Designing a minibinder against a Chloropicon PH domain-containing protein

A greasy isoleucine, leading into a loop of polar and charged side chains, is the most distinctive residue of this site on a PH domain-containing protein from Chloropicon. The binder is a 76-residue minibinder. All structures and binding outcomes here come from computation, and none is measured.

Target sequence: MSENTKSGFLFKRRNKFPRSWQKRYFTIVQAGSQYVLQYYFKEEDASNEEVLPVGVCELETVNKFEMKDGIISFEAFQINKERNKEWYLKADSEEELQAWAKKIEEFSD

Starting binder sequence: QPPRRSEDDRAILTLQDGSTVELRGVDLLRQAYAAARRRNPDELRRNGSVPGRITFIDEDGNESPMTIAAMLPDDD

In silico complex, binder last:
């Protein structure tokens, strides 16, 4: 298992109104020569070949990265919907949020 | 550490009907999503997504599979 991957639950902000936080299972996986941030509704979905990722974000396109007030935010291309998107993520702890921030920045630079 | 990019990198997209599309060059993942949409427009409209499996093949022949789903814009 590569040190360049990470998986775990995060809360992502709903893209539409009303704004709310949705618990999702996120994974960072290698996709050829790049890394993507994917998410699923449930943890078991990530290991089920019949379940498709709900969202897929190209980490090399991350910009405007910020970690403020317990929220990771950035812009990045969501390849499965072919659009740039603002991403807002929370974690269960500051320690986990910092681990995610480090990983996301590592692959976006 | 991110892997090196190569113009000779390739991938094989396998669709649900078993058909395959060979992809070459840069931006293989983007090519795979585009191919899935192009080959399955009715499924995209009907289901909101087109599933596929991409197998990346590096210059040494190592295979790395990945499941994808090309979706309509604005779905969450």

The isoleucine is target I79. Below, target residues are always labelled as such, and all others are the binder's. At the start, helix 1 lays L29, R30 and Y33 against target I79, strands 3 and 4 cover target A31 and L52, and the acidic tail reaches basic target side chains. Each variant is made from the running best and compared with it.

The first variant is M66I/L72F, and predicted binding holds about level. On strand 4, isoleucine rests on target A31 as methionine does, while loop position 72 only grazes target K81 with either side chain. Both replacements preserve hydrophobic character, which may explain the tolerance. The starting design remains the running best.

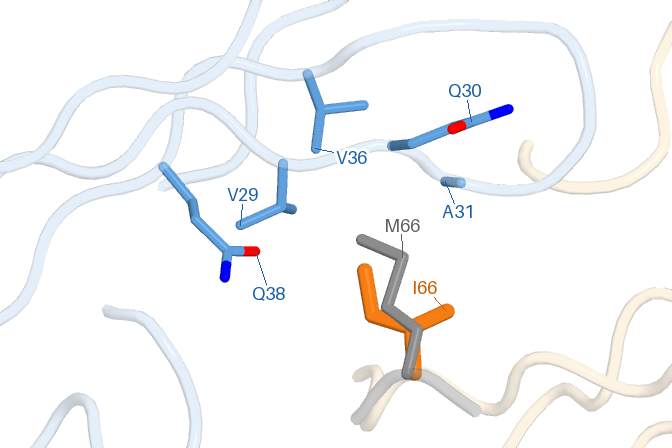
M66I beside target V29, Q30, A31, V36 and Q38, with the old side chain gray, the new one orange and target residues blue. Dashes in these pictures mark polar contacts in a single prediction; a bond that most other predictions lack is treated as absent in the text.

R30V/Y33K is expected to weaken the complex greatly. In helix 1, R30 lies along target E58, F77 and I79 and forms a salt bridge with that glutamate, while Y33 covers target I79 and N80. The variant cannot be placed on the target with confidence. Valine lacks arginine's reach and charge, and lysine lacks tyrosine's flat ring, so either could be responsible. Neither is kept.

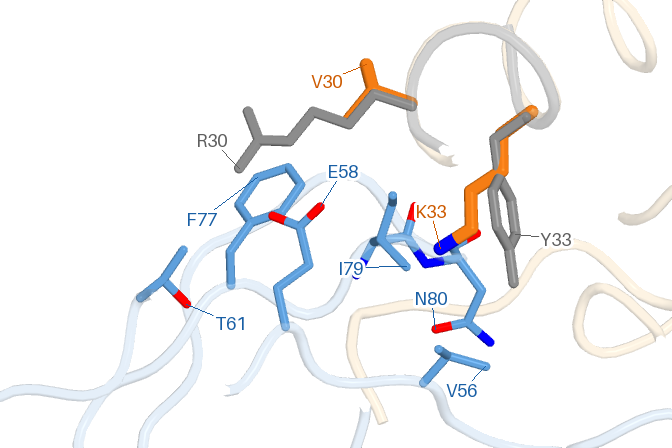
R30V/Y33K laid onto the earlier design's pose, near target E58, F77, I79 and N80.

The R5P/P51T variant shows greatly improved predicted binding. In the N-terminal loop, proline gives up arginine's salt bridge to target E60 but still leans on target S33. Position 51, in strand 3, only brushes target L52 before and after. Elsewhere, D9 gains a hydrogen bond to target S33, D74 pairs with target K81, and L29 moves from target I79 to Q34. Proline may stiffen the loop, or threonine may suit the strand better; their effects cannot be separated. This becomes the running best.

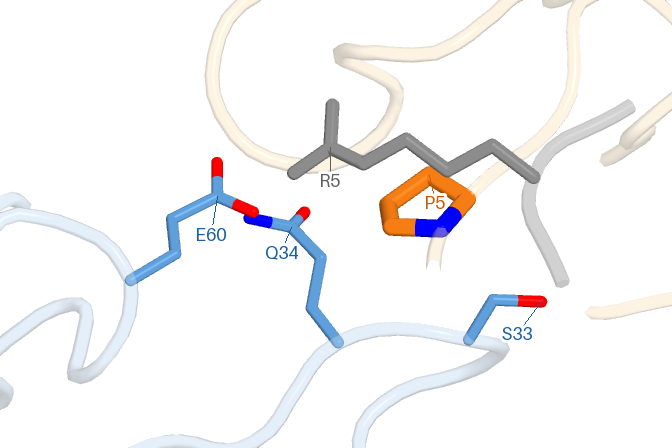
R5P with target S33, Q34 and E60.

When Q1N/P5K is introduced, modelled binding is essentially unchanged. N1 makes a backbone hydrogen bond to target N4, and K5 restores the salt bridge to target E60, but P2 leaves target Y35 and L29 shifts back toward target I79. Gains and losses may cancel, and proline is evidently not the only workable residue at position 5. The running best stands.

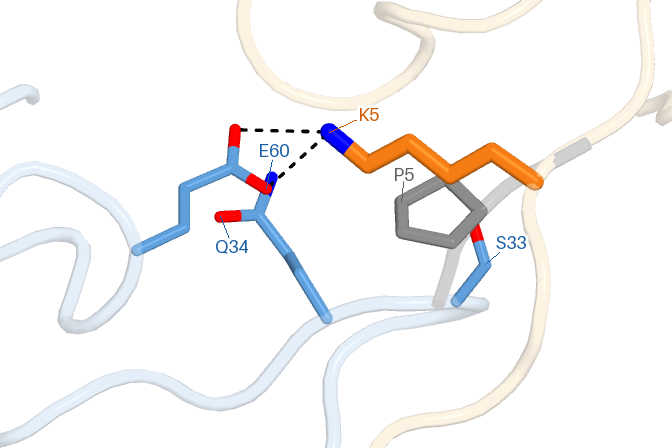
P5K with target S33, Q34 and E60.

The binder bearing P2R/S64T/T67R is predicted to outperform the running best. R2 sits on target Y35 and F107 as proline did, and arginine's flat, charged tip is generally a good partner for aromatic rings. On strand 4, R67 stays against target L52 and adds a hydrogen bond to the backbone of target E49; position 64 has no lasting contact either way. The new bond plausibly helps, though no replacement is tested alone. All three are carried forward.

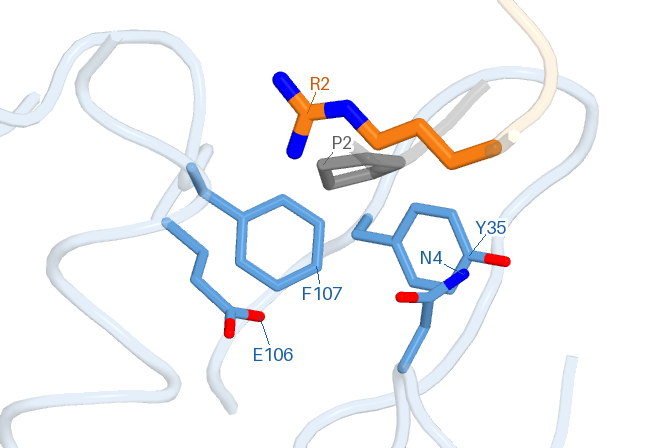
P2R with target N4, Y35, E106 and F107.

For R4Q/A70Q/D76E, computed binding worsens sharply. Positions 4 and 70 remain at the fringe, by target S33 and N80 respectively. The longer terminal glutamate swaps a salt bridge with target K16 for one with target R14 and hydrogen-bonds to target Q22. Meanwhile M71 loses its backbone-to-backbone hydrogen bond with target N80, and R30 leaves target I79. Those losses may outweigh anything the tail gains. The variant is dropped.

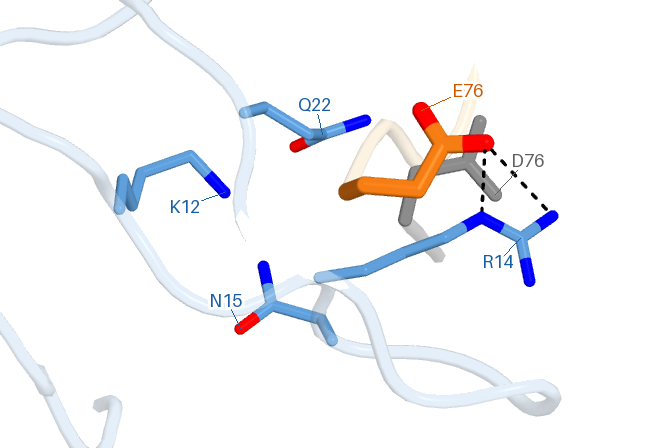
D76E, with the old binder laid onto the new pose, near target K12, R14, N15 and Q22.

F56Y/M66S is expected to make the complex much weaker. Tyrosine on strand 3 covers target A31 and G32 as phenylalanine does, but serine at 66 no longer reaches target A31, and L29 also comes off it. Since isoleucine is tolerated at 66, the likely need is nonpolar bulk over this alanine, although the added tyrosine hydroxyl could also cost something. Neither replacement is retained.

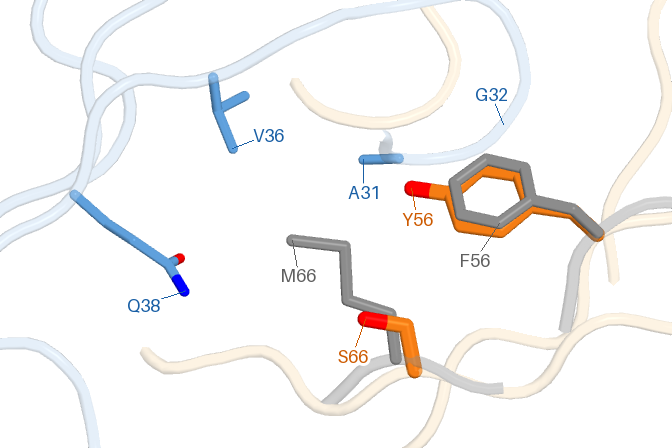
F56Y/M66S with target A31, G32, V36 and Q38.

The R2Y/R37W/I68L variant shows far poorer predicted binding. Y2 keeps target Y35 and F107 and adds target N4, while position 68 still only skims target L52. In helix 1, tryptophan lies against target N80 and E82 but loses arginine's hydrogen bond to the former's backbone and salt bridge to the latter. The backbone pairing of M71 with target N80 also goes. This loop seems to need polar partners that bulk cannot replace, and the variant is set aside.

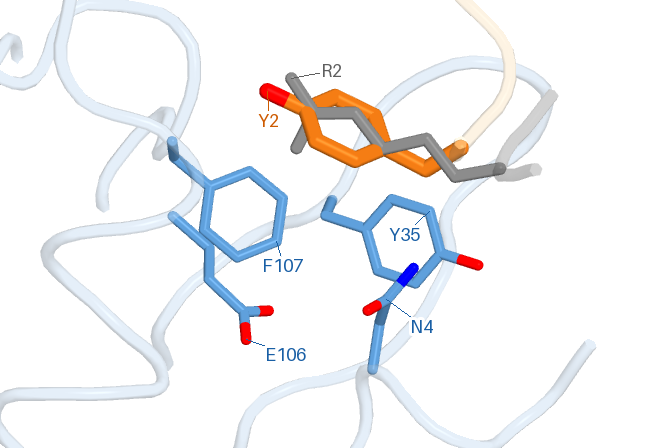
R2Y with target N4, Y35, E106 and F107.

With R39H/E59P introduced, modelled binding improves. Neither position 39 in helix 1 nor position 59 in a loop touches the target steadily, before or after. Farther away, P73 settles on target R83, and D75 gains a salt bridge to target R14 and contact with target K16. The effect is presumably indirect, perhaps through the binder's own conformation. This is the new running best.

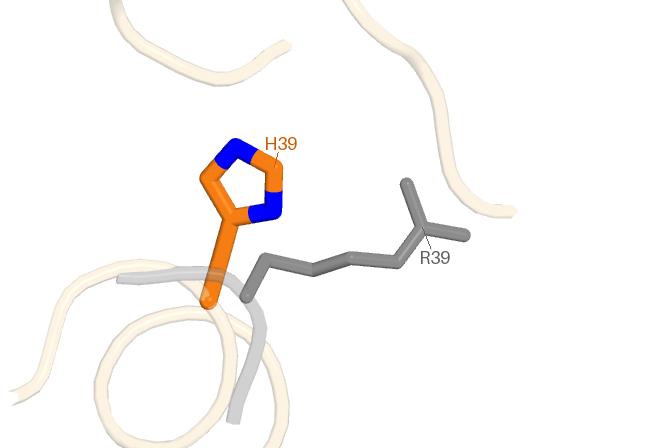
R39H, with no target residue close enough to be drawn.

The binder bearing N47E/M71Q is predicted to underperform the running best. Position 47 in helix 2 stays clear of the target. On strand 4, Q71 keeps the backbone pairing with target N80 and the contact with target K81, and adds a hydrogen bond to that asparagine. However, P73, D75 and D76 lose links to target R83, R14 and K12, respectively. The extra bond apparently does not repay a looser tail, and the variant is not kept.

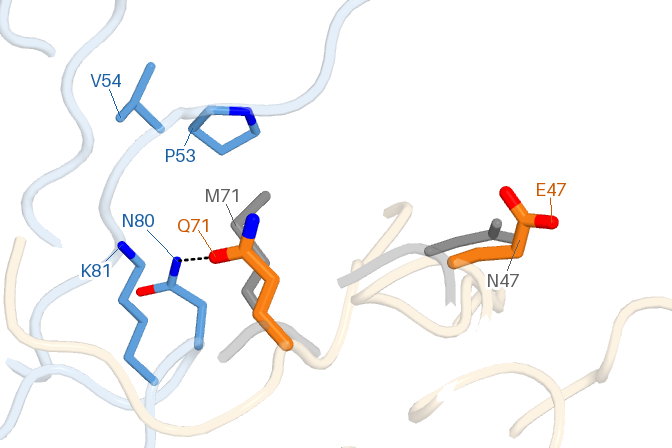
M71Q/N47E with target P53, V54, N80 and K81.

For Q31D/D60N, predicted binding falls steeply. Neither the helix 1 position nor the loop position has a stable target contact in either design, yet P73 leaves target R83 and D76 loses its salt bridge to target R24. Aspartate is a poor helix former and might unsettle helix 1, but the contacts give no direct explanation. The running best is unchanged.

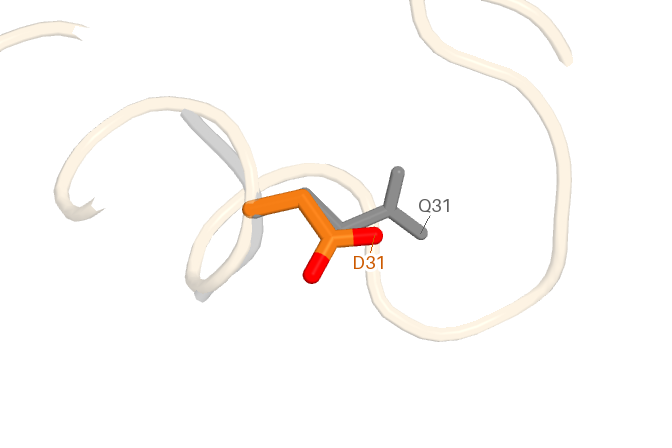
Q31D, with no target residue close enough to be drawn.

L29T/A70V is expected to weaken the complex severely. L29 in helix 1 normally rests on target A31 and Q34, while A70 scarcely meets target N80. No reliable bound arrangement emerges for the variant. Threonine is shorter, more polar and less suited to a helix than leucine, and valine may crowd strand 4, so the cause remains open. Both are discarded.

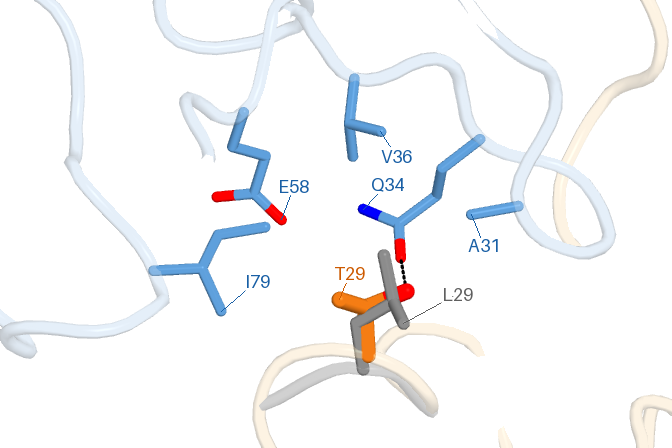
L29T with target A31, Q34, V36, E58 and I79.

The V21I/E63R/M71Q variant shows much reduced predicted binding. Positions 21 and 63, on strands 2 and 4, make no steady target contact. Q71 again adds its hydrogen bond to target N80, and again P73 and D75 lose target R83 and R14. The drop exceeds that of N47E/M71Q, suggesting an indirect cost from V21I or the charge reversal E63R. Nothing is carried forward.

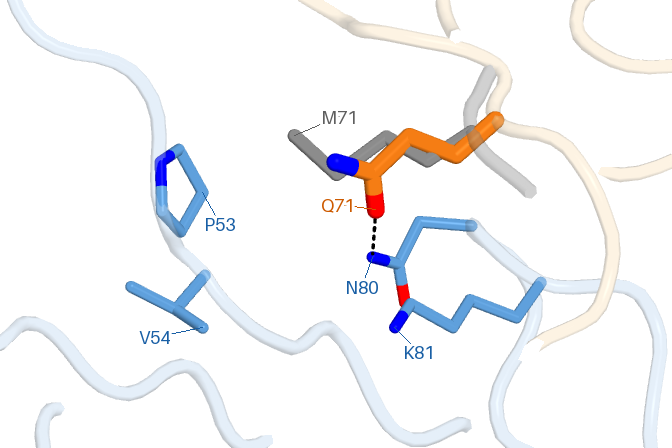
M71Q with target P53, V54, N80 and K81.

When F56T/L72I is introduced, computed binding is greatly weakened. T56 still touches target A31 and hydrogen-bonds to the backbone of target G32, but no longer covers that glycine. I72 loses a faint contact with target K81, and the N-terminal loop slides off target S33. Glycine leaves a flat surface that a ring probably fills better than a small polar group, though L72I may share the blame. The variant is rejected.

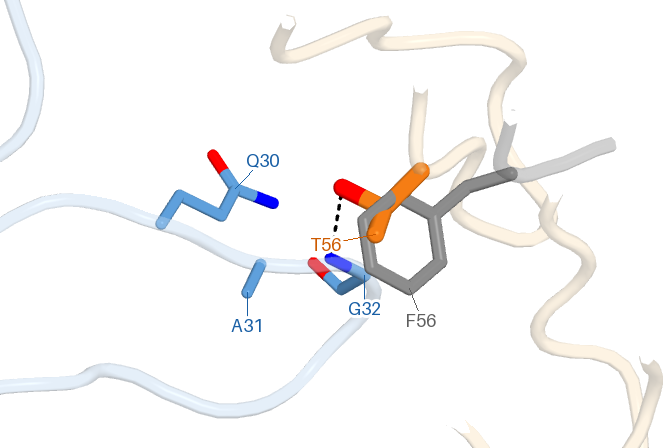
F56T with target Q30, A31 and G32.

The binder bearing R67K/I68F is predicted to fall far short of the running best. K67 reaches deep into the region around target L52, hydrogen-bonding to target Y40 and to backbone at target D45, A46, N48 and V51. F68 stays marginal to target L52. Elsewhere, D9, L29 and P73 lose target S33, A31 and R83. Burying lysine's charge may be costly, or phenylalanine may distort the strand; a busier local network need not mean a better interface. Neither is adopted.

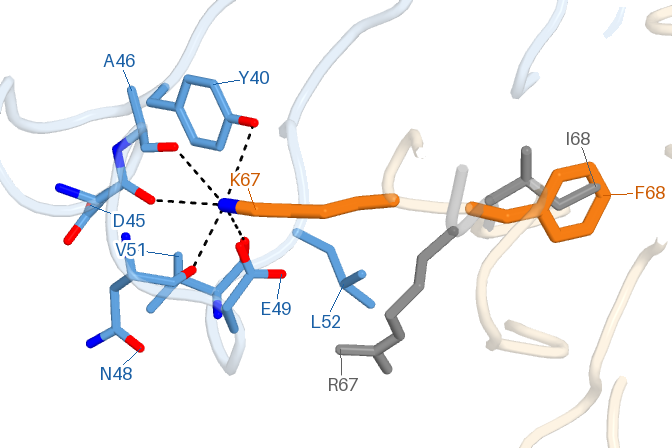
R67K/I68F with target Y40, D45, A46, N48, E49, V51 and L52.

For Q16P/D60N/M71Q, modelled binding worsens. Loop positions 16 and 60 remain off the target. Q71 makes its added bond to target N80, while D75 and D76 lose target R14 and K12. The recurring pattern casts suspicion on glutamine at 71, though it is never tested alone. The decline is milder than with Q31D/D60N, hinting that Q31D matters in that pair. The running best stays.

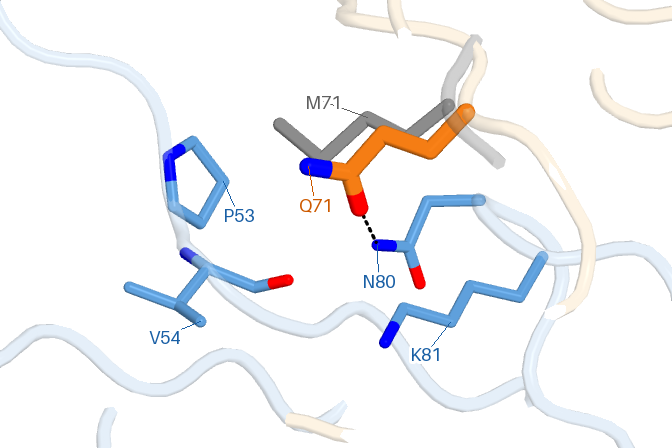
M71Q with target P53, V54, N80 and K81.

R2E/Y33A is expected to leave a far weaker complex, and its position on the target is too uncertain to assign contacts. Glutamate puts a negative charge where R2 meets target Y35 and F107, near target E106. Alanine removes the ring covering target I79 and N80. Both variants that replace Y33 lack a dependable pose, which implicates the tyrosine without isolating it. This variant is dropped.

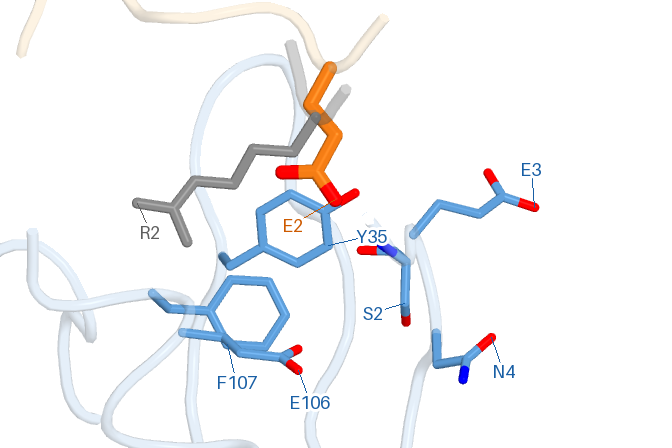
R2E with target S2, E3, N4, Y35, E106 and F107.

The L29Q/M71E variant shows sharply reduced predicted binding. Q29 touches target A31 and I79 and hydrogen-bonds to target Q34. E71 retains the backbone pairing and adds a hydrogen bond to target N80 and a salt bridge to target K81. Yet R30, P73 and D75 lose target I79, R83 and R14. Polar replacements at these hydrophobic positions seem to cost more than their new bonds return. Neither is kept.

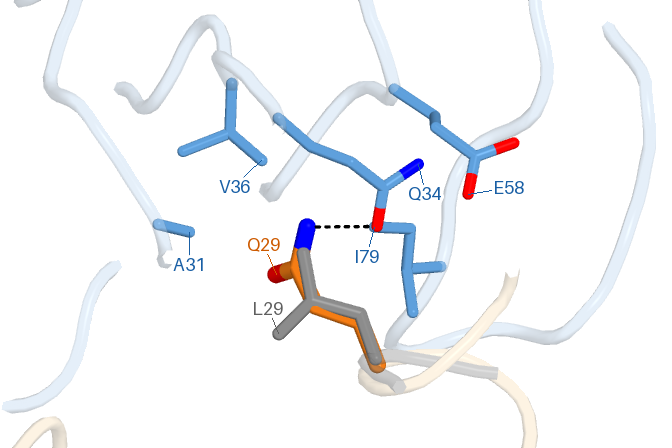
L29Q with target A31, Q34, V36, E58 and I79.

The overall best combines R5P/P51T, P2R/S64T/T67R and R39H/E59P. It has a confidently modelled interface and is predicted to bind far better than the starting design.

Final binder sequence: QRPRPSEDDRAILTLQDGSTVELRGVDLLRQAYAAARRHNPDELRRNGSVTGRITFIDPDGNETPMRIAAMLPDDD

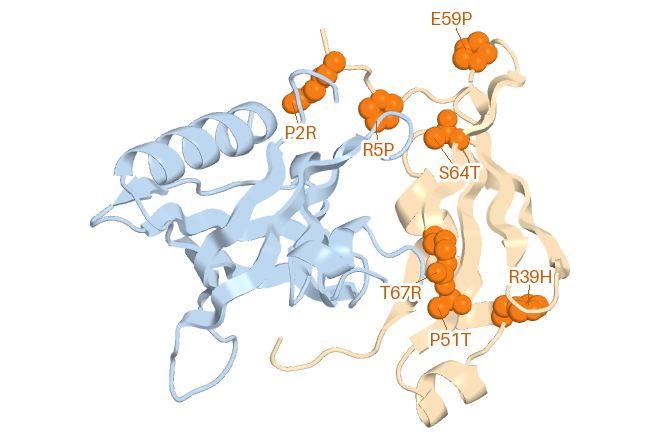
The whole final complex, with the target pale blue, the binder pale orange and side chains that differ from the start as orange spheres.

The predictions favor a binder whose helix 1 presents R30 to target E58, F77 and I79, an aromatic Y33 to target I79 and N80, and R37 to target N80 and E82. Around target A31, they favor hydrophobic cover: leucine at 29, phenylalanine at 56, and methionine or isoleucine at 66. Strand 4 fares best with R67 beside target E49 and L52, and with M71 pairing its backbone with target N80. At the ends, the preferred design sets R2 on target Y35 and F107, holds P5 and D9 by target S33, and offers D74, D75 and D76 to target K81, R14, K16 and R24.

The predictions disfavor small or polar side chains at 29, 56 and 66, loss of the ring at 33 or the arginines at 30 and 37, and glutamine or glutamate at 71. Because replacements always come in groups, these individual preferences are inferences. Added hydrogen bonds are a poor guide when contacts elsewhere slip, and positions away from the interface can move predicted binding in either direction.